The target is a bacterial aspartate kinase, with the sequence: MRCSPALTLHVLAERLAVCRLPGWRPLPDWVDLTDRLVSVTRCGDELSIVCAETRVPVAAAEDSALEVVPGWRALRVVGPLDFALIGILADLASRLAAAEVSLFALSTFDTDLILVREGDLGRAVAALEHAHTVLHAGV

The starting antibody Fv, numbered sequentially along its heavy (H:) and light (L:) chains, is: VH: QVQLVESGGGVVQPGRSLRLSCAASGFTLRDSGLHWVRQAPGKGLEWVAVILYDNDWKRYADSVRGRFTISRDNSKNTLFLQVTSLRAEDTAVYYCAKLKNSGSIYIAYWGQGTPVTVSS VL: DIQMTQSPSTLSASVGDRVTITCRASQSVKNNLAWYQQKPGKAPKLLIYKNTNLQSGVPSRFSGSGSGTEFTLTISSLQPDDFATYYCQQVYLHFTFGQGTKVDIK

All structures and binding effects described here are computed predictions, and none has been tested by experiment.

## Mutant 1: H:N55G and L:K30R

H:Asn55 in CDR-H2 hydrogen-bonds to the backbone of target Val68 and rests against Pro70 (target residues carry no prefix), while L:Lys30 in CDR-L1 forms a salt bridge with Asp29. Replacing both gives a poorer predicted binder, and the starting design remains the template. The mutant cannot be placed reliably on the target, but glycine has no side chain to reach Val68, a plausible cost.

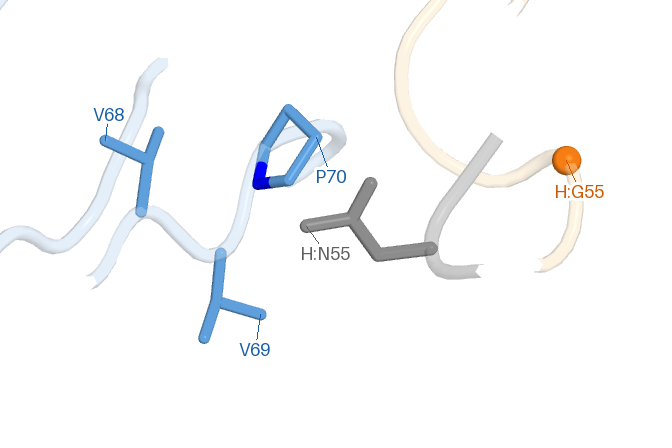
H:N55G overlaid on the template's pose, with the old side chain in gray, the new residue in orange, and target Val68, Val69 and Pro70 in blue. Here and below, any dashes link polar atoms that lie close in one sampled model; the description keeps to bonds found in a majority of the models.

## Mutant 2: H:G103L

H:Gly103 in CDR-H3 only grazes Ala61 and Glu62. With leucine here, predicted affinity decreases. No dependable pose emerges to explain why, although a branched hydrophobic group may be ill suited to a site beside a glutamate.

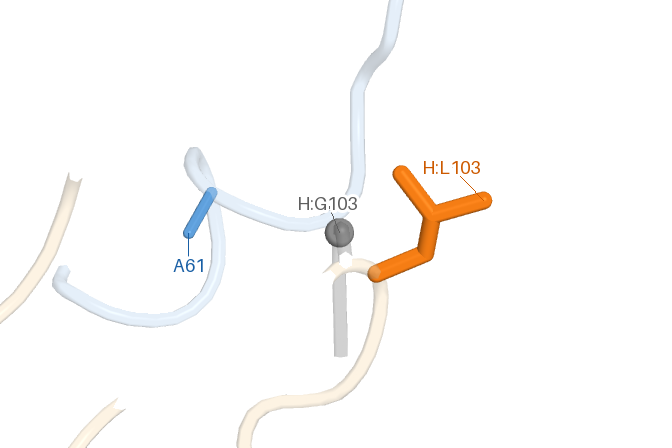
H:G103L beside target Ala61.

## Mutant 3: H:K58Y, H:G103H and L:V91F

Aromatic rings replace three marginal residues: H:Lys58 near Glu53, H:Gly103 near Ala61 and Glu62, and L:Val91 near Val58 and Ala59. The result is a predicted loss. The rings may be difficult to accommodate, but the binding mode is uncertain and no single replacement can be blamed.

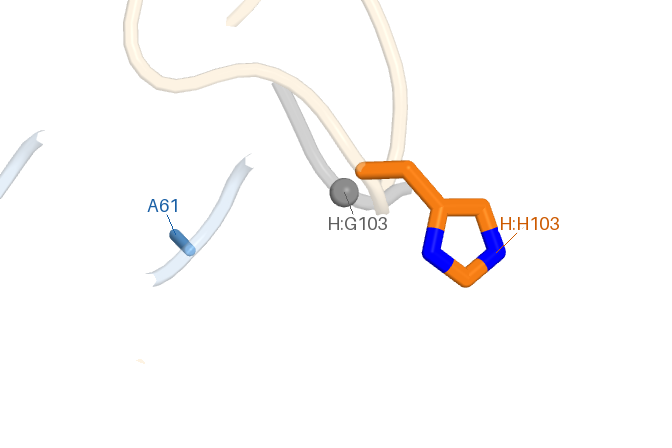
H:G103H beside target Ala61.

## Mutant 4: H:W57S and L:Y92F

H:Trp57 lies against Glu53, Val56, Val68 and Pro70. L:Tyr92 in CDR-L3 contacts Pro57 and makes main-chain hydrogen bonds with Val58 and Ala59. This mutant is a poorer predicted binder and has no well-defined pose. Phenylalanine preserves the ring and backbone of tyrosine, so removal of the broad indole surface is the likelier cause.

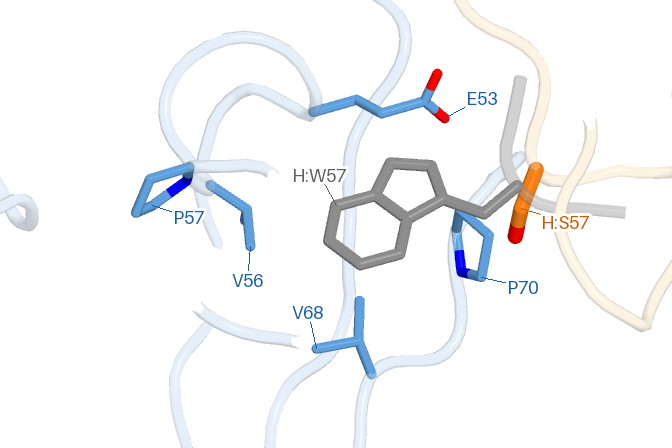
H:W57S overlaid on the template's pose, with target Glu53, Val56, Val68 and Pro70.

## Mutant 5: H:R59Y and L:F95L

H:Arg59 hydrogen-bonds to the backbone of Glu53 and Val56, and both it and L:Phe95 touch Val58. Predicted affinity decreases when the two are replaced. The modelled complex is unreliable, but tyrosine probably cannot bridge backbone carbonyls as a guanidinium group does, and leucine offers Val58 less surface.

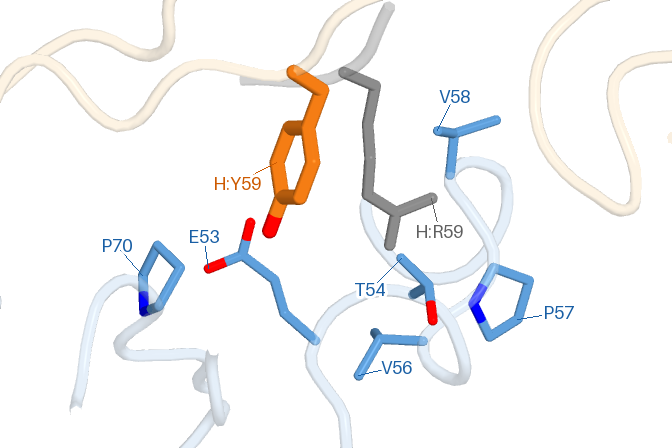
H:R59Y overlaid on the template's pose, with target Glu53, Val56 and Val58.

## Mutant 6: L:L93M

L:Leu93 sits against Pro57, and its backbone hydrogen-bonds to that of Val58. Methionine produces a large predicted gain, and this mutant becomes the template. L:Met93 keeps both interactions and also reaches Arg55, suggesting that a longer, unbranched chain follows this surface better. The gain comes even though H:Tyr53 loses its contact with Ala61 and H:Asn55 its hydrogen bond to Val68.

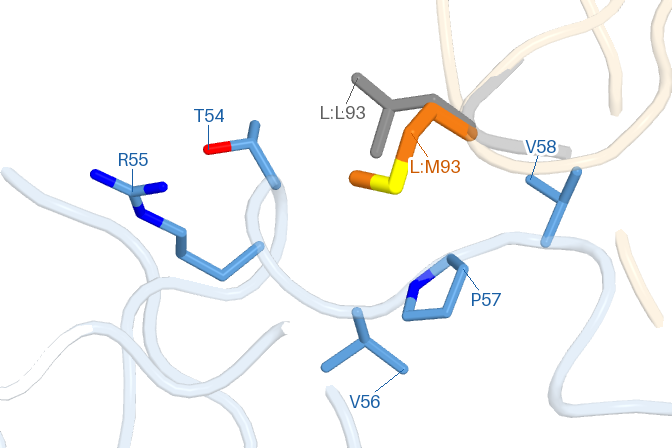
L:L93M with target Arg55, Pro57 and Val58.

## Mutant 7: H:I105R, L:K50D and L:F95V

In the new template, H:Ile105 contacts Val58, Ala59 and Glu62, L:Lys50 in CDR-L2 forms a salt bridge with Glu62, and L:Phe95 touches Val58. Replacing all three causes a large predicted loss, and no credible pose is found. Aspartate may repel Glu62, while the other two replacements probably erode the hydrophobic cover around Val58.

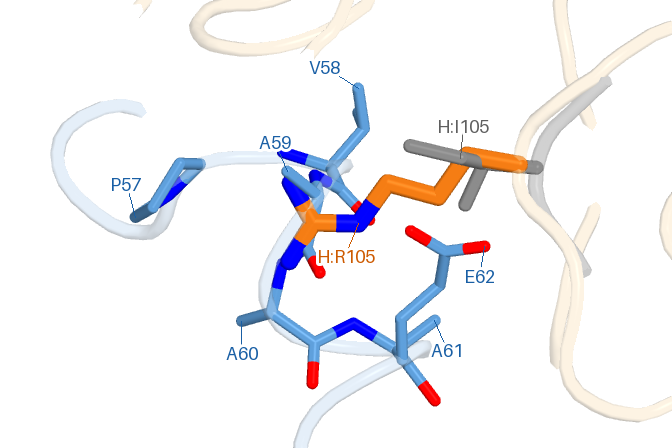
H:I105R overlaid on the template's pose, with target Val58, Ala59 and Glu62.

## Mutant 8: L:N32R

L:Asn32 in CDR-L1 rests against Ala59. The arginine mutant is a poorer predicted binder, although it keeps that contact and adds a salt bridge with Glu62. The contacts do not explain the loss. Possibly Glu62, already paired with L:Lys50, offers too little to repay the cost of desolvating another charge.

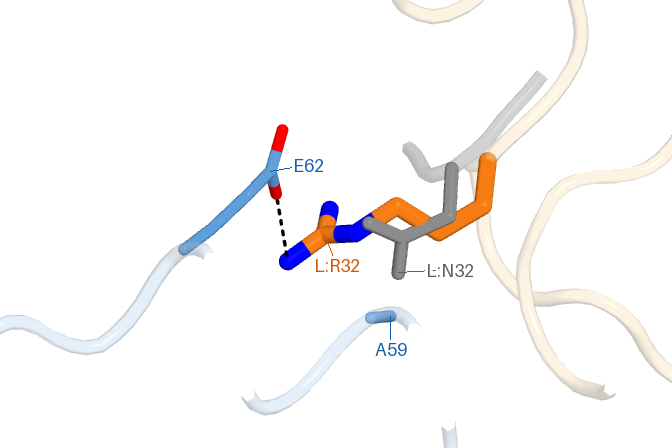
L:N32R with target Ala59 and Glu62.

## Mutant 9: H:L52F, H:D54K and H:I105V

H:Leu52 only brushes Val58, H:Asp54 has no persistent target contact, and H:Ile105 touches Val58, Ala59 and Glu62. Predicted affinity increases, and all three replacements enter the template.

H:Phe52 now packs against Val58 and Ala61, and H:Lys54 forms a salt bridge with Glu67. The shorter H:Val105 gives up Val58 but keeps Ala59 and Glu62. Nearby, H:Asn55 recovers its hydrogen bond to Val68 and H:Trp57 gains contact with Ala61. Fuller nonpolar packing and better charge complementarity are both plausible reasons, though their shares cannot be separated.

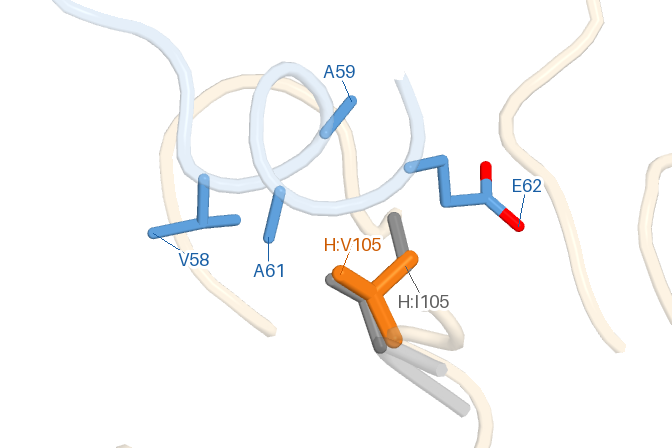
H:I105V with target Val58, Ala59, Ala61 and Glu62.

## Mutant 10: L:Y92W and L:H94S

L:Tyr92 contacts Pro57 and bonds through its backbone to Val58 and Ala59, whereas L:His94 scarcely reaches Val58. The double mutant is a better predicted binder and becomes the template. L:Trp92 retains the tyrosine's interactions and extends its packing to Ala59, L:Ser94 remains peripheral, and H:Asn55 picks up a contact with Val69. The larger ring is a reasonable explanation, but neither replacement is tested alone.

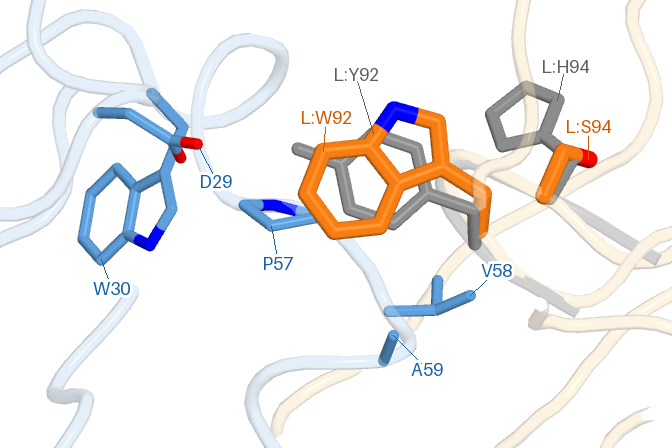
L:Y92W and L:H94S with target Asp29, Trp30, Pro57, Val58 and Ala59.

## Mutant 11: L:N32F

In this template, L:Asn32 makes only glancing contact with Ala59 and Glu62. Phenylalanine leaves predicted affinity essentially unchanged and is not retained. The ring settles against Ala59, and H:Val105 gains a backbone hydrogen bond to Glu62. As with arginine at this position, added contacts bring no predicted benefit.

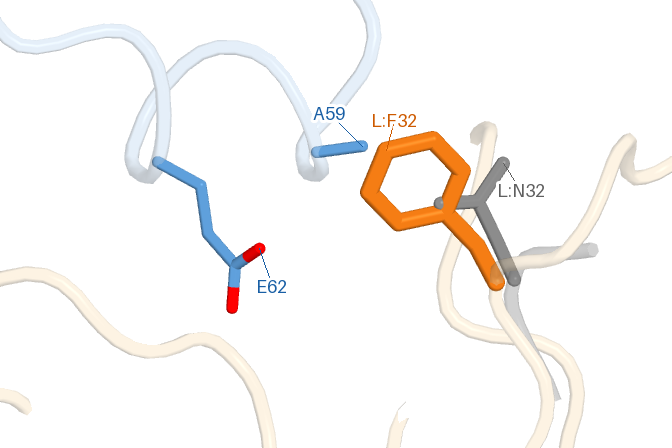
L:N32F with target Ala59 and Glu62.

## Mutant 12: H:G103N and L:K30R

H:Gly103 lies at the fringe of Ala61 and Glu62, and L:Lys30 pairs with Asp29. The mutant is a comparable predicted binder, so the template stands. H:Asn103 merely skims Ala61, Glu62 and Ser64, while L:Arg30 preserves the salt bridge. This apparent tolerance of arginine points to H:N55G as the likelier source of the loss in mutant 1, although the templates differ.

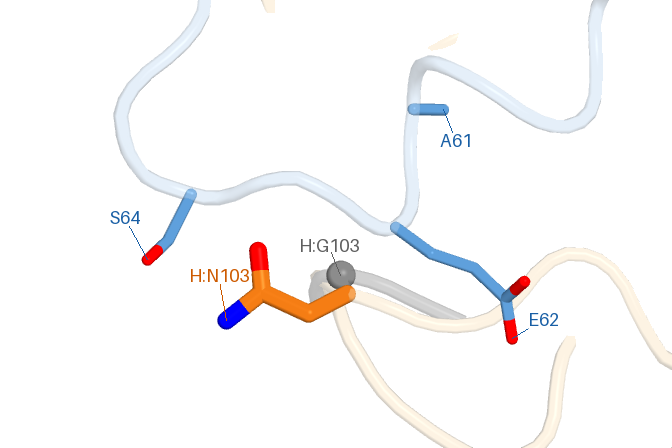
H:G103N with target Ala61, Glu62 and Ser64.

## Mutant 13: H:N55D, L:M93A and L:S94T

H:Asn55 hydrogen-bonds to the Val68 backbone and touches Val69, L:Met93 lies along Arg55 and Pro57, and L:Ser94 hardly meets Val58. Together the replacements bring a predicted loss.

H:Asp55 loses the hydrogen bond, perhaps because a carboxylate cannot donate one. The salt bridge from H:Lys54 to Glu67 and the contact of H:Trp57 with Val58 also disappear. L:Ala93 makes a main-chain hydrogen bond with Val58 but lacks methionine's packing, L:Thr94 stays marginal, and L:Trp92 gains contact with Trp30. Both H:N55D and L:M93A could account for the outcome.

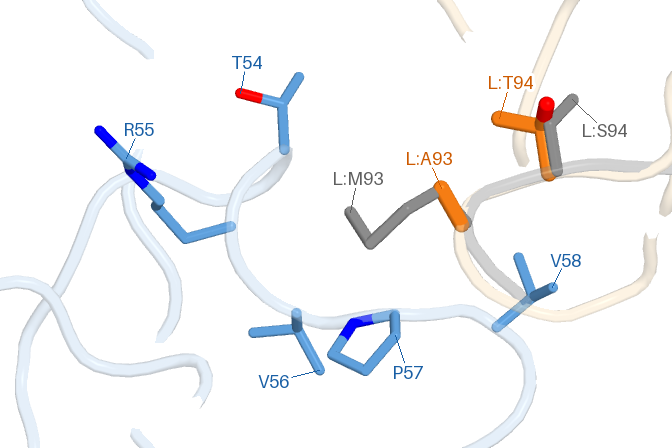
L:M93A and L:S94T with target Arg55, Pro57 and Val58.

## Mutant 14: H:G103P, L:K50L and L:F95L

H:Gly103 borders Ala61 and Glu62, L:Lys50 pairs with Glu62, and L:Phe95 contacts Val58. Predicted affinity decreases sharply. L:Leu95 still touches Val58, but neither H:Pro103 nor L:Leu50 holds a stable contact, and the antibody shifts on the target.

New contacts form between H:Val50 and Val58, H:Trp57 and Glu53, and H:Leu99 and Glu62. Meanwhile H:Lys54 loses Glu67, H:Asn55 loses Val69 and H:Trp57 loses Val58. Proline may distort CDR-H3, compounding the removal of a charge and an aromatic ring.

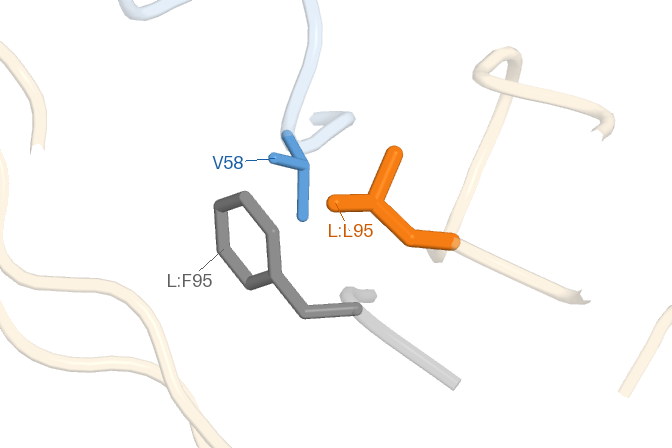
L:F95L beside target Val58.

## Mutant 15: H:G103R and L:K50Y

These replacements again alter H:Gly103, close to Ala61 and Glu62, and L:Lys50, the salt-bridge partner of Glu62. There is no appreciable predicted change, and the template is kept. H:Arg103 rests against Ser64, while L:Tyr50 makes no lasting contact. Either the salt bridge is dispensable or the arginine compensates for it. The tolerance of arginine also suggests that size alone does not explain the loss with H:Leu103.

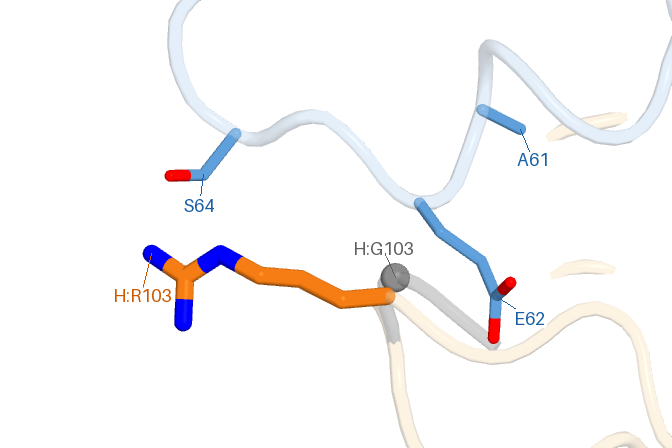
H:G103R with target Ala61, Glu62 and Ser64.

## The final design and the target's preferences

The best design is mutant 10, a far better predicted binder than the starting antibody, with a confidently modelled interface. It carries H:L52F, H:D54K, H:I105V, L:Y92W, L:L93M and L:H94S.

Its sequence is: VH: QVQLVESGGGVVQPGRSLRLSCAASGFTLRDSGLHWVRQAPGKGLEWVAVIFYKNDWKRYADSVRGRFTISRDNSKNTLFLQVTSLRAEDTAVYYCAKLKNSGSVYIAYWGQGTPVTVSS VL: DIQMTQSPSTLSASVGDRVTITCRASQSVKNNLAWYQQKPGKAPKLLIYKNTNLQSGVPSRFSGSGSGTEFTLTISSLQPDDFATYYCQQVWMSFTFGQGTKVDIK

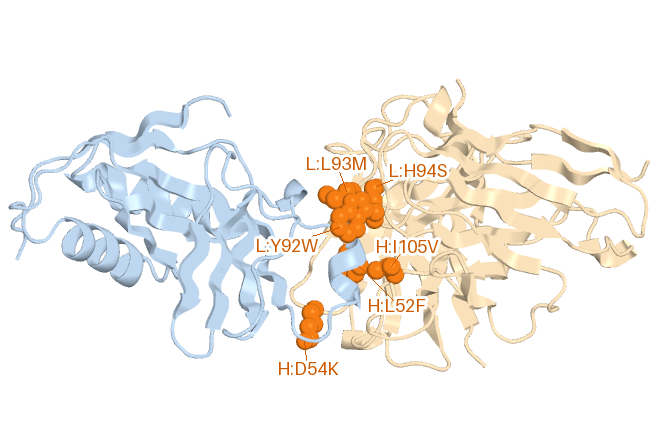
The final complex, with the target in pale blue, the antibody in pale orange and the side chains that differ from the start as orange spheres.

The predictions favor close nonpolar packing along the target from Arg55 to Ala61, centered on Val58. Aromatic rings at H:Phe52, H:Trp57, L:Trp92 and L:Phe95 supply much of it, supported by the small aliphatic H:Val105. The clearest single preference is for the long, flexible L:Met93 over Arg55 and Pro57.

Around this core, the models favor hydrogen bonds to the target backbone, made by the donor side chains of H:Asn55 and H:Arg59 and by the main chain of L:Trp92. Positive residues complement the nearby acids: H:Lys54 meets Glu67, lysine or arginine at L:30 meets Asp29, and L:Lys50 meets Glu62, although this last pair may be replaceable.

The predictions disfavor arginine at L:32 and leucine at H:103, and nothing tried at either position yields a gain. On the weaker evidence of combined replacements, they also argue against shrinking H:Trp57, L:Met93 or L:Phe95, replacing H:Asn55 or H:Arg59, and introducing aspartate at L:50, arginine at H:105 or proline at H:103.